Q: The target is a peptidase C39-like domain-containing protein from Clostridia.

Target sequence: MNESRGKDPATWDEVLLDVAEVYENYTLVSTNHLQEFISFNEPYIESVTGHYACAVSALLACGAYYNAVDYTDIAGDYMDIWDSTGTTVSSESGGITYGSTTIGNIGPGFVDFCAGKNVSVTQNTDYSPNYNFFTNCIDRGDIAVVHCGIISSDTGERAGHSMAAEGYATLRAYNSGNTVHTLMVFDGWGDTVRYLNFDFDSWTDISGATFNG

Starting binder sequence: RRVYLILNTKEEMEEVLKELEKVRDGDKESPFSEDDTFHVEIDGSIPYTANPDTLIRVLKKIYSQ

Backbone model:
Amino acid sequence: MNESRGKDPATWDEVLLDVAEVYENYTLVSTNHLQEFISFNEPYIESVTGHYACAVSALLACGAYYNAVDYTDIAGDYMDIWDSTGTTVSSESGGITYGSTTIGNIGPGFVDFCAGKNVSVTQNTDYSPNYNFFTNCIDRGDIAVVHCGIISSDTGERAGHSMAAEGYATLRAYNSGNTVHTLMVFDGWGDTVRYLNFDFDSWTDISGATFNG
Amino acid sequence: RRVYLILNTKEEMEEVLKELEKVRDGDKESPFSEDDTFHVEIDGSIPYTANPDTLIRVLKKIYSQ
Repeated sequence: MNESRGKDPATWDEVLLDVAEVYENYTLVSTNHLQEFISFNEPYIESVTGHYACAVSALLACGAYYNAVDYTDIAGDYMDIWDSTGTTVSSESGGITYGSTTIGNIGPGFVDFCAGKNVSVTQNTDYSPNYNFFTNCIDRGDIAVVHCGIISSDTGERAGHSMAAEGYATLRAYNSGNTVHTLMVFDGWGDTVRYLNFDFDSWTDISGATFNG
Repeated sequence: RRVYLILNTKEEMEEVLKELEKVRDGDKESPFSEDDTFHVEIDGSIPYTANPDTLIRVLKKIYSQ
């Protein structure tokens, strides 16, 4: 079961490289990214809706990419995705409802949301994807959701996070010459792209849903 | 560079759209540039981040509704 919430960002900073860190420590081997993007930050969503589920926020960006979002009622669309993915309440704190989204519902739930907007999208879910699952999607001009599990440094327990993958960059470290495969994501916490280290050796799990619209 | 926009009227949206279309068309008299990233709140809704081409599409969609 994937818990989707605003978990400890410091744990995620180890695996999410910012632009300055990439510039300082790596050279770019290959890259591609979507020409249009929209990203949504979980804190702003929660301030308007009182709800917080990272998979739903990632899918809202996907919906915007396929032009399925009503920009005069973004909060309504957020809650429609919450419902279509079967997102359930995992906890409540400080007046905020936190949701948990089952990995297997991310892809199909998004397709259902889009169908309700008369937008035809298909999906492919992979519970153990390789890098090309995402890069092939991006190369054809489509968006994806990547889901990662990591052991939280604060709790010692698994923390999961879902992010819209809008690009990729294969990097080479200056010091070692080693190749690092990354996905360019909006992580839901900032407003700039970050580079998710797909090769991080301590992921508890990675899964994904790629779309075709 | 990040540009912050709070848009509450059709007139404000029309002005922004005009200036964005200048950027797309290469007109240097816009206060915006193609490298700008926009943080946008429209009519009190959830704010989001978009690049110029995307924001043009968004504003045009709002007009058509």

All structures and outcomes discussed here are computed predictions, not laboratory measurements.

Does Thr49Ile + Ala50Phe + Arg57Lys in the binder improve complementarity with the target?

A: No, predicted binding worsens. In the starting binder, Thr49 forms a backbone hydrogen bond with target Ser39, and Ala50 grazes target Phe37 and Ile38. Arg57, on binder helix 2, makes a salt bridge with target Glu36 and hydrogen bonds to target Asn67 and the Ala64 backbone. The mutant has no reliable placement, and no single mutation can be blamed.

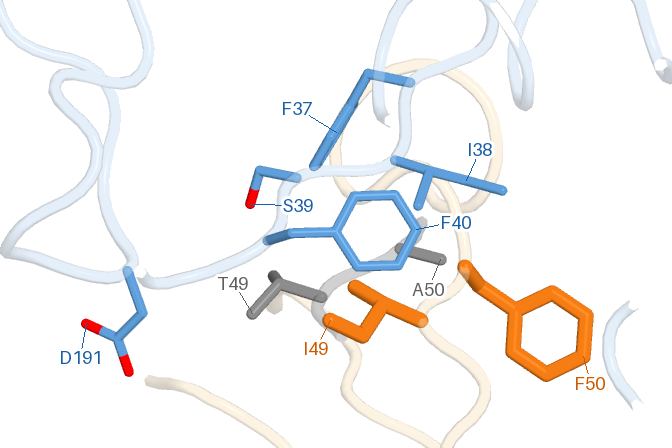
Thr49Ile and Ala50Phe overlaid on the earlier pose, with old side chains gray, new ones orange, and target residues including Phe37, Ile38 and Ser39 blue. Here and below, any dashes link polar atoms that lie close in one sampled model; only those that persist from model to model count as bonds in the text.

Q: Any binding benefit from Thr49Ser?

A: No predicted benefit, and no harm. Serine on binder strand 3 keeps the bond to target Ser39, which joins two backbones and does not involve threonine's methyl group. Binder Ile62 loses contact with target Thr72 at no apparent cost. The starting design remains the running best.

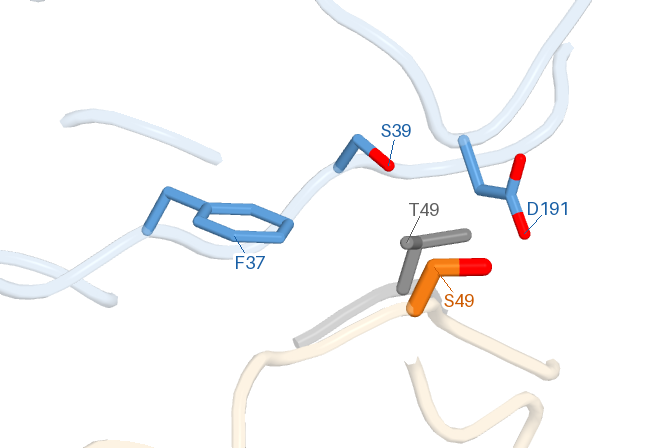
Thr49Ser beside target Phe37, Ser39 and Asp191.

Q: Predict the consequence of Tyr4His + His39Tyr + Thr49Ser for target engagement.

A: Probably weaker engagement. Beforehand, Tyr4 on binder strand 1 has no lasting target contact, while His39 on strand 2 rests against target Tyr44. The mutant's contacts are uncertain. Since Thr49Ser is tolerated alone, the loss likely involves one or both of the other mutations.

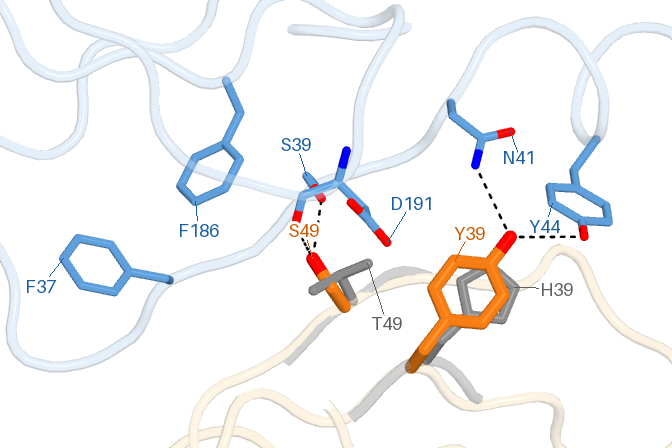
Thr49Ser and His39Tyr, with target residues including Ser39, Asn41 and Tyr44.

Q: Does Pro47Tyr + Thr49Leu + Asn51Ser improve the fit at the interface?

A: No, modelled binding worsens, and the binder's position becomes unclear. In the running best, loop residues flank strand 3: Pro47 lies against target Tyr44, while Asn51 touches target Phe37 and hydrogen bonds to the Gln35 backbone. Losing proline's rigidity, enlarging residue 49 or shortening residue 51 could each contribute.

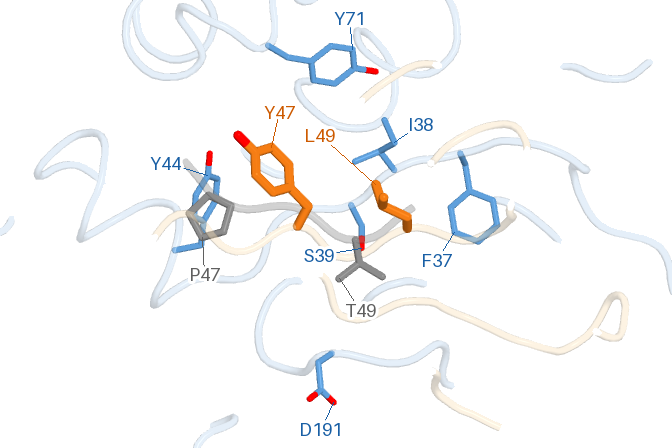
Thr49Leu and Pro47Tyr, with target residues including Phe37, Ser39 and Tyr44.

Q: Is there a binding benefit from Ala50Gly + Asn51Ser + Asp53Arg?

A: None. It's a predicted liability. Binder Ala50 and Asp53 start with only glancing contacts, the latter with target Glu36, whereas Asn51 engages target Gln35 and Phe37. Glycine may loosen the strand and serine may not reach as far as asparagine, but there is no dependable pose to check either idea against.

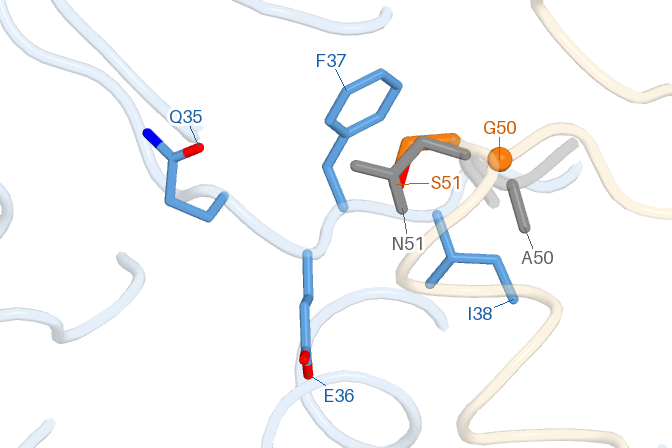
Asn51Ser and Ala50Gly near target Gln35, Glu36, Phe37 and Ile38.

Q: What does Thr49His do to target engagement?

A: It probably weakens it. Threonine and serine both support the backbone bond to target Ser39, but histidine yields no convincing complex. I infer that this strand position prefers a small side chain, perhaps one with a hydroxyl. That also fits the earlier isoleucine and leucine mutants, though they carry other mutations.

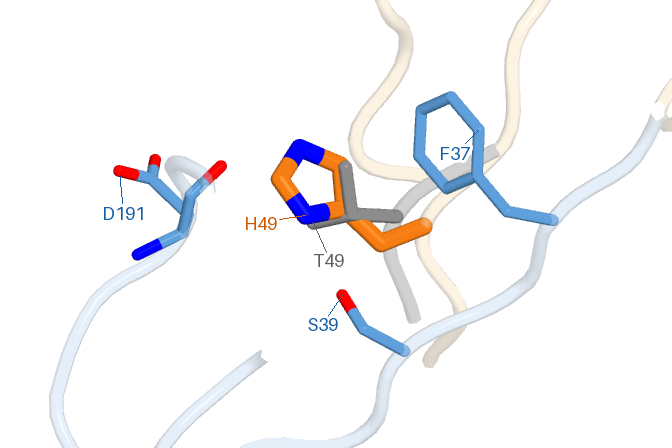
Thr49His overlaid on the earlier pose, beside target Phe37, Ser39 and Asp191.

Q: Does Arg57Ala improve complementarity with the target?

A: No, computed binding worsens, with no trustworthy pose. Alanine cannot replace the binder arginine's salt bridge to target Glu36 or its hydrogen bonds to target Ala64 and Asn67. This site appears to need arginine's combination of reach, positive charge and hydrogen bond donors.

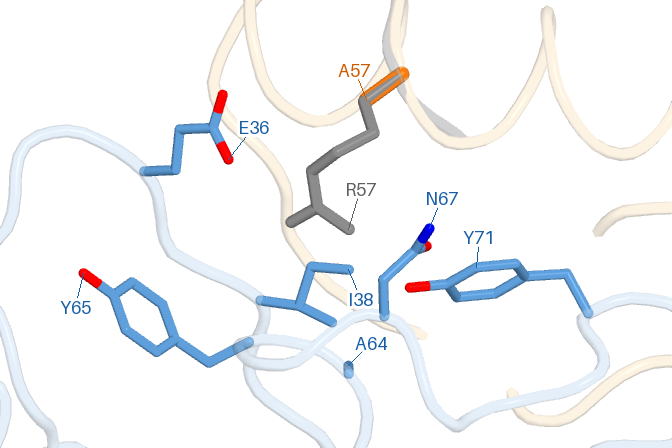
Arg57Ala overlaid on the earlier pose, with target residues including Glu36, Ala64 and Asn67.

Q: Any binding benefit from Thr49Gln + Asn51Leu + Val58Tyr?

A: None, it is expected to hurt. The mutant enlarges the residue paired with target Ser39, removes the amide that bonds to target Gln35, and puts a large ring where binder Val58 sits against target Tyr71. Crowding or a lost hydrogen bond could explain it, but the new contacts are unresolved.

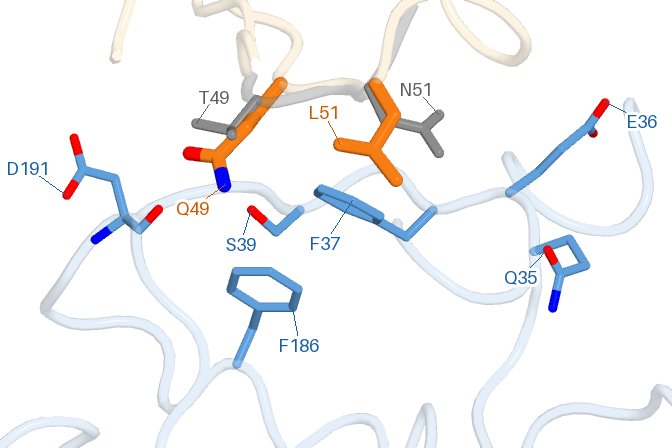
Thr49Gln and Asn51Leu overlaid on the earlier pose, with target residues including Gln35, Phe37 and Ser39.

Q: Predict how Ile46Gly affects target engagement.

A: Probably weaker engagement. Ile46 extends from a binder loop onto a hydrophobic patch formed by target Ile45, Val48, Ile74 and Ala75. Glycine has no side chain to cover that patch and makes the loop more flexible, both plausible reasons why the mutant finds no clear placement.

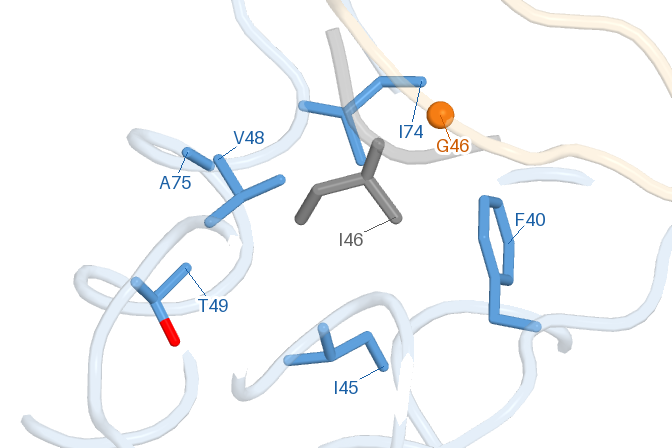
Ile46Gly overlaid on the earlier pose, with target residues including Ile45, Val48, Ile74 and Ala75.

Q: Does Tyr48His make the interface more complementary?

A: No, predicted binding worsens. Tyr48 on binder strand 3 nestles among target Ile38, Phe40, Tyr71 and Ile74. Histidine is smaller and more polar, so it probably suits these oily surroundings less well, although its own contacts cannot be established.

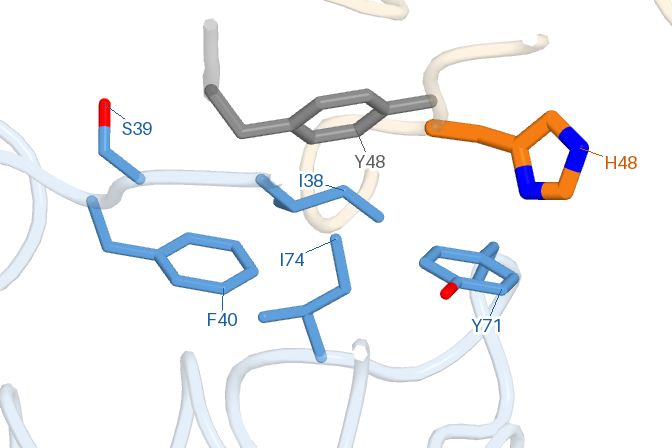
Tyr48His overlaid on the earlier pose, with target residues including Ile38, Phe40, Tyr71 and Ile74.

Q: Does binding gain anything from Arg2Glu?

A: Nothing. It's a modelled liability. Arg2 on binder strand 1 lies against target Asp191 and forms a salt bridge with it. Glutamate reverses the charge, presumably turning attraction into repulsion, and no well-defined complex emerges.

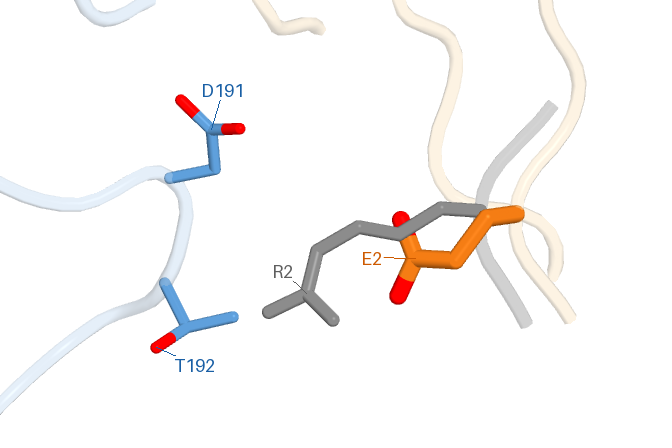
Arg2Glu beside target Asp191 and Thr192.

Q: What consequence do you expect from Arg2Leu + Pro47Asn + Arg57Phe?

A: Probably weaker engagement, with an uncertain pose. Nonpolar side chains cannot keep the salt bridges to target Asp191 and Glu36, and the proline against target Tyr44 is also gone. This agrees with the single mutations at both arginines, without showing which loss matters most. The starting design is still the running best.

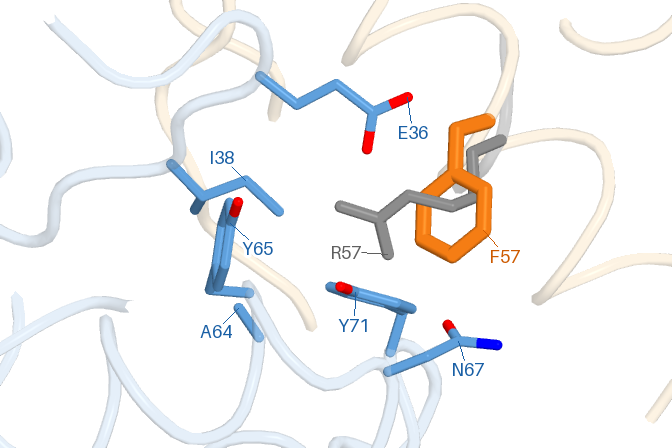
Arg57Phe overlaid on the earlier pose, with target residues including Glu36, Ala64 and Asn67.

Q: Does Thr54Ala improve complementarity at the interface?

A: Yes, predicted binding improves greatly. Thr54 on binder helix 2 contacts target Phe37 and Ile38 and hydrogen bonds to the Phe37 backbone. Alanine gives up that bond, keeps both contacts and also touches target Glu36. Binder Asn51 now meets Glu36 too, and bonds to the Phe37 backbone through both its side chain and its own backbone. Binder Ile62 loses contact with target Thr72.

The smaller side chain seems to let the neighboring binder loop settle against the target, more than repaying the lost bond. This mutant becomes the running best.

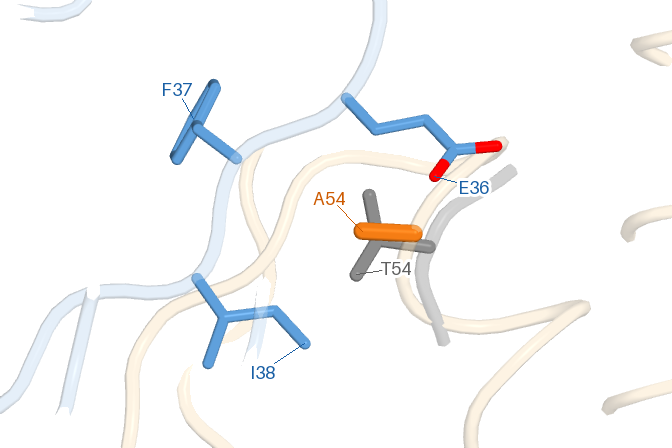
Thr54Ala beside target Glu36, Phe37 and Ile38.

Q: On that background, any binding benefit from Pro47His + Ala50Val + Ala54Arg?

A: None. It's a large predicted liability, leaving no credible pose. Binder Ala54 fits against target Glu36, Phe37 and Ile38, where arginine may well be too bulky. However, the proline against target Tyr44 and the binder's small Ala50 change too, so arginine cannot take all the blame.

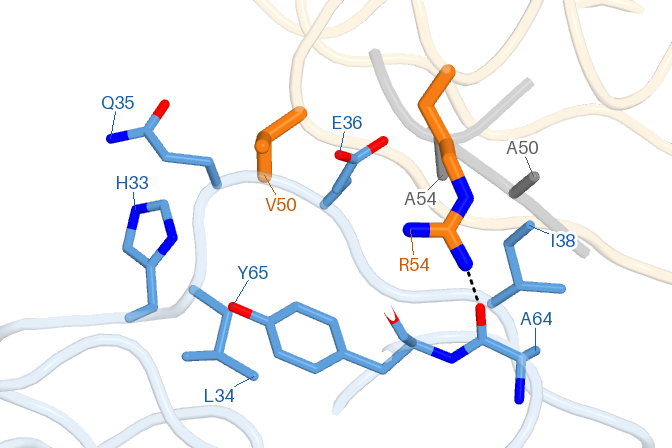
Ala54Arg and Ala50Val, with target residues including Gln35, Glu36 and Ile38.

Q: Predict the consequence of Tyr48Phe for target engagement.

A: Probably no change. Phenylalanine keeps tyrosine's contacts with target Ile38, Phe40, Tyr71 and Ile74. Together with the histidine result, this suggests that the hydrophobic ring matters and the hydroxyl is dispensable. Elsewhere, binder Asp53 gains a hydrogen bond to target Gln35, and binder Lys61 loses contact with target Tyr71. The running best still carries only Thr54Ala.

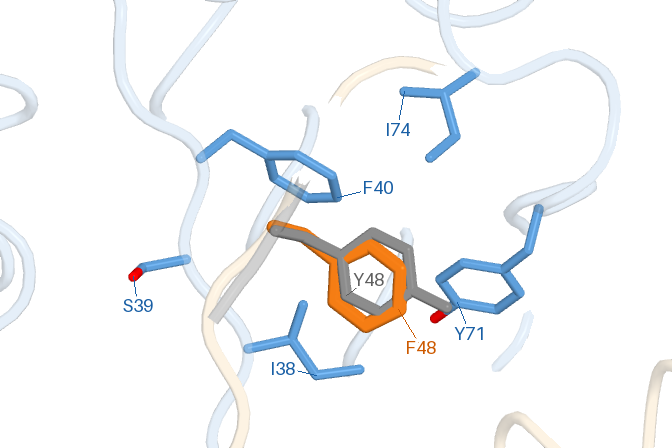
Tyr48Phe among target Ile38, Ser39, Phe40, Tyr71 and Ile74.

Q: Does Tyr48Phe + Asp53Leu + Tyr63Leu improve the fit with the target?

A: Yes, computed binding improves, making this the running best. Binder Phe48 keeps target Ile38, Phe40 and Tyr71 but loses Ile74. On binder helix 2, Leu53 rests against target Glu36 as aspartate does in the Thr54Ala mutant, position 63 has no stable target contact before or after, and Lys61 loses contact with target Tyr71.

These contacts don't explain the gain. Removing a negative charge beside Glu36 might help, but Tyr48Phe is neutral alone and neither leucine is tested separately, so the credit belongs to the combination.

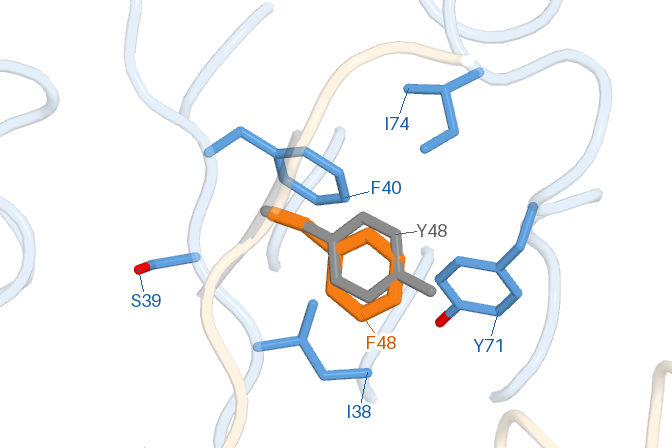
Tyr48Phe in the triple mutant, with target Ile38, Ser39, Phe40, Tyr71 and Ile74.

Q: Which design ranks highest overall?

A: The one carrying Tyr48Phe + Asp53Leu + Thr54Ala + Tyr63Leu. It is predicted to bind far better than the starting design, and its interface is modelled with confidence.

Its sequence is: RRVYLILNTKEEMEEVLKELEKVRDGDKESPFSEDDTFHVEIDGSIPFTANPLALIRVLKKILSQ

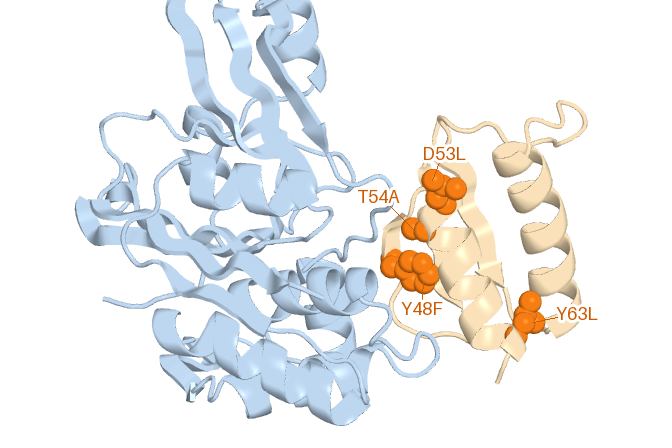
The whole final complex, with the target pale blue, the binder pale orange and side chains that differ from the start as orange spheres.

Q: What does this target want from a binder?

A: The predictions favor a hydrophobic center, with binder Ile46 covering the patch around target Ile45 and Val48, and tyrosine or phenylalanine at binder position 48 against target Ile38, Phe40 and Tyr71. Around it, they favor arginines at binder positions 2 and 57, paired with target Asp191 and Glu36 respectively.

Along the target loop from Gln35 to Ser39, they favor small side chains that appear to leave room for backbone pairing: threonine or serine at binder position 49 and, above all, alanine at 54, with Asn51 supplying hydrogen bonds. Leucines at 53 and 63 have support only as part of a combination. Binder His39 and Pro47 on target Tyr44, binder Val58 and Ile62 on target Tyr71, and binder Lys61 bonding to the backbone of target Asn67 and Val69 complete the modelled interface, though none is varied alone.

In the binder, the predictions argue against glycine at 46, histidine at 48 or 49, a negative charge at 2 and alanine at 57, and more tentatively against bulky side chains in general at 49 and 54.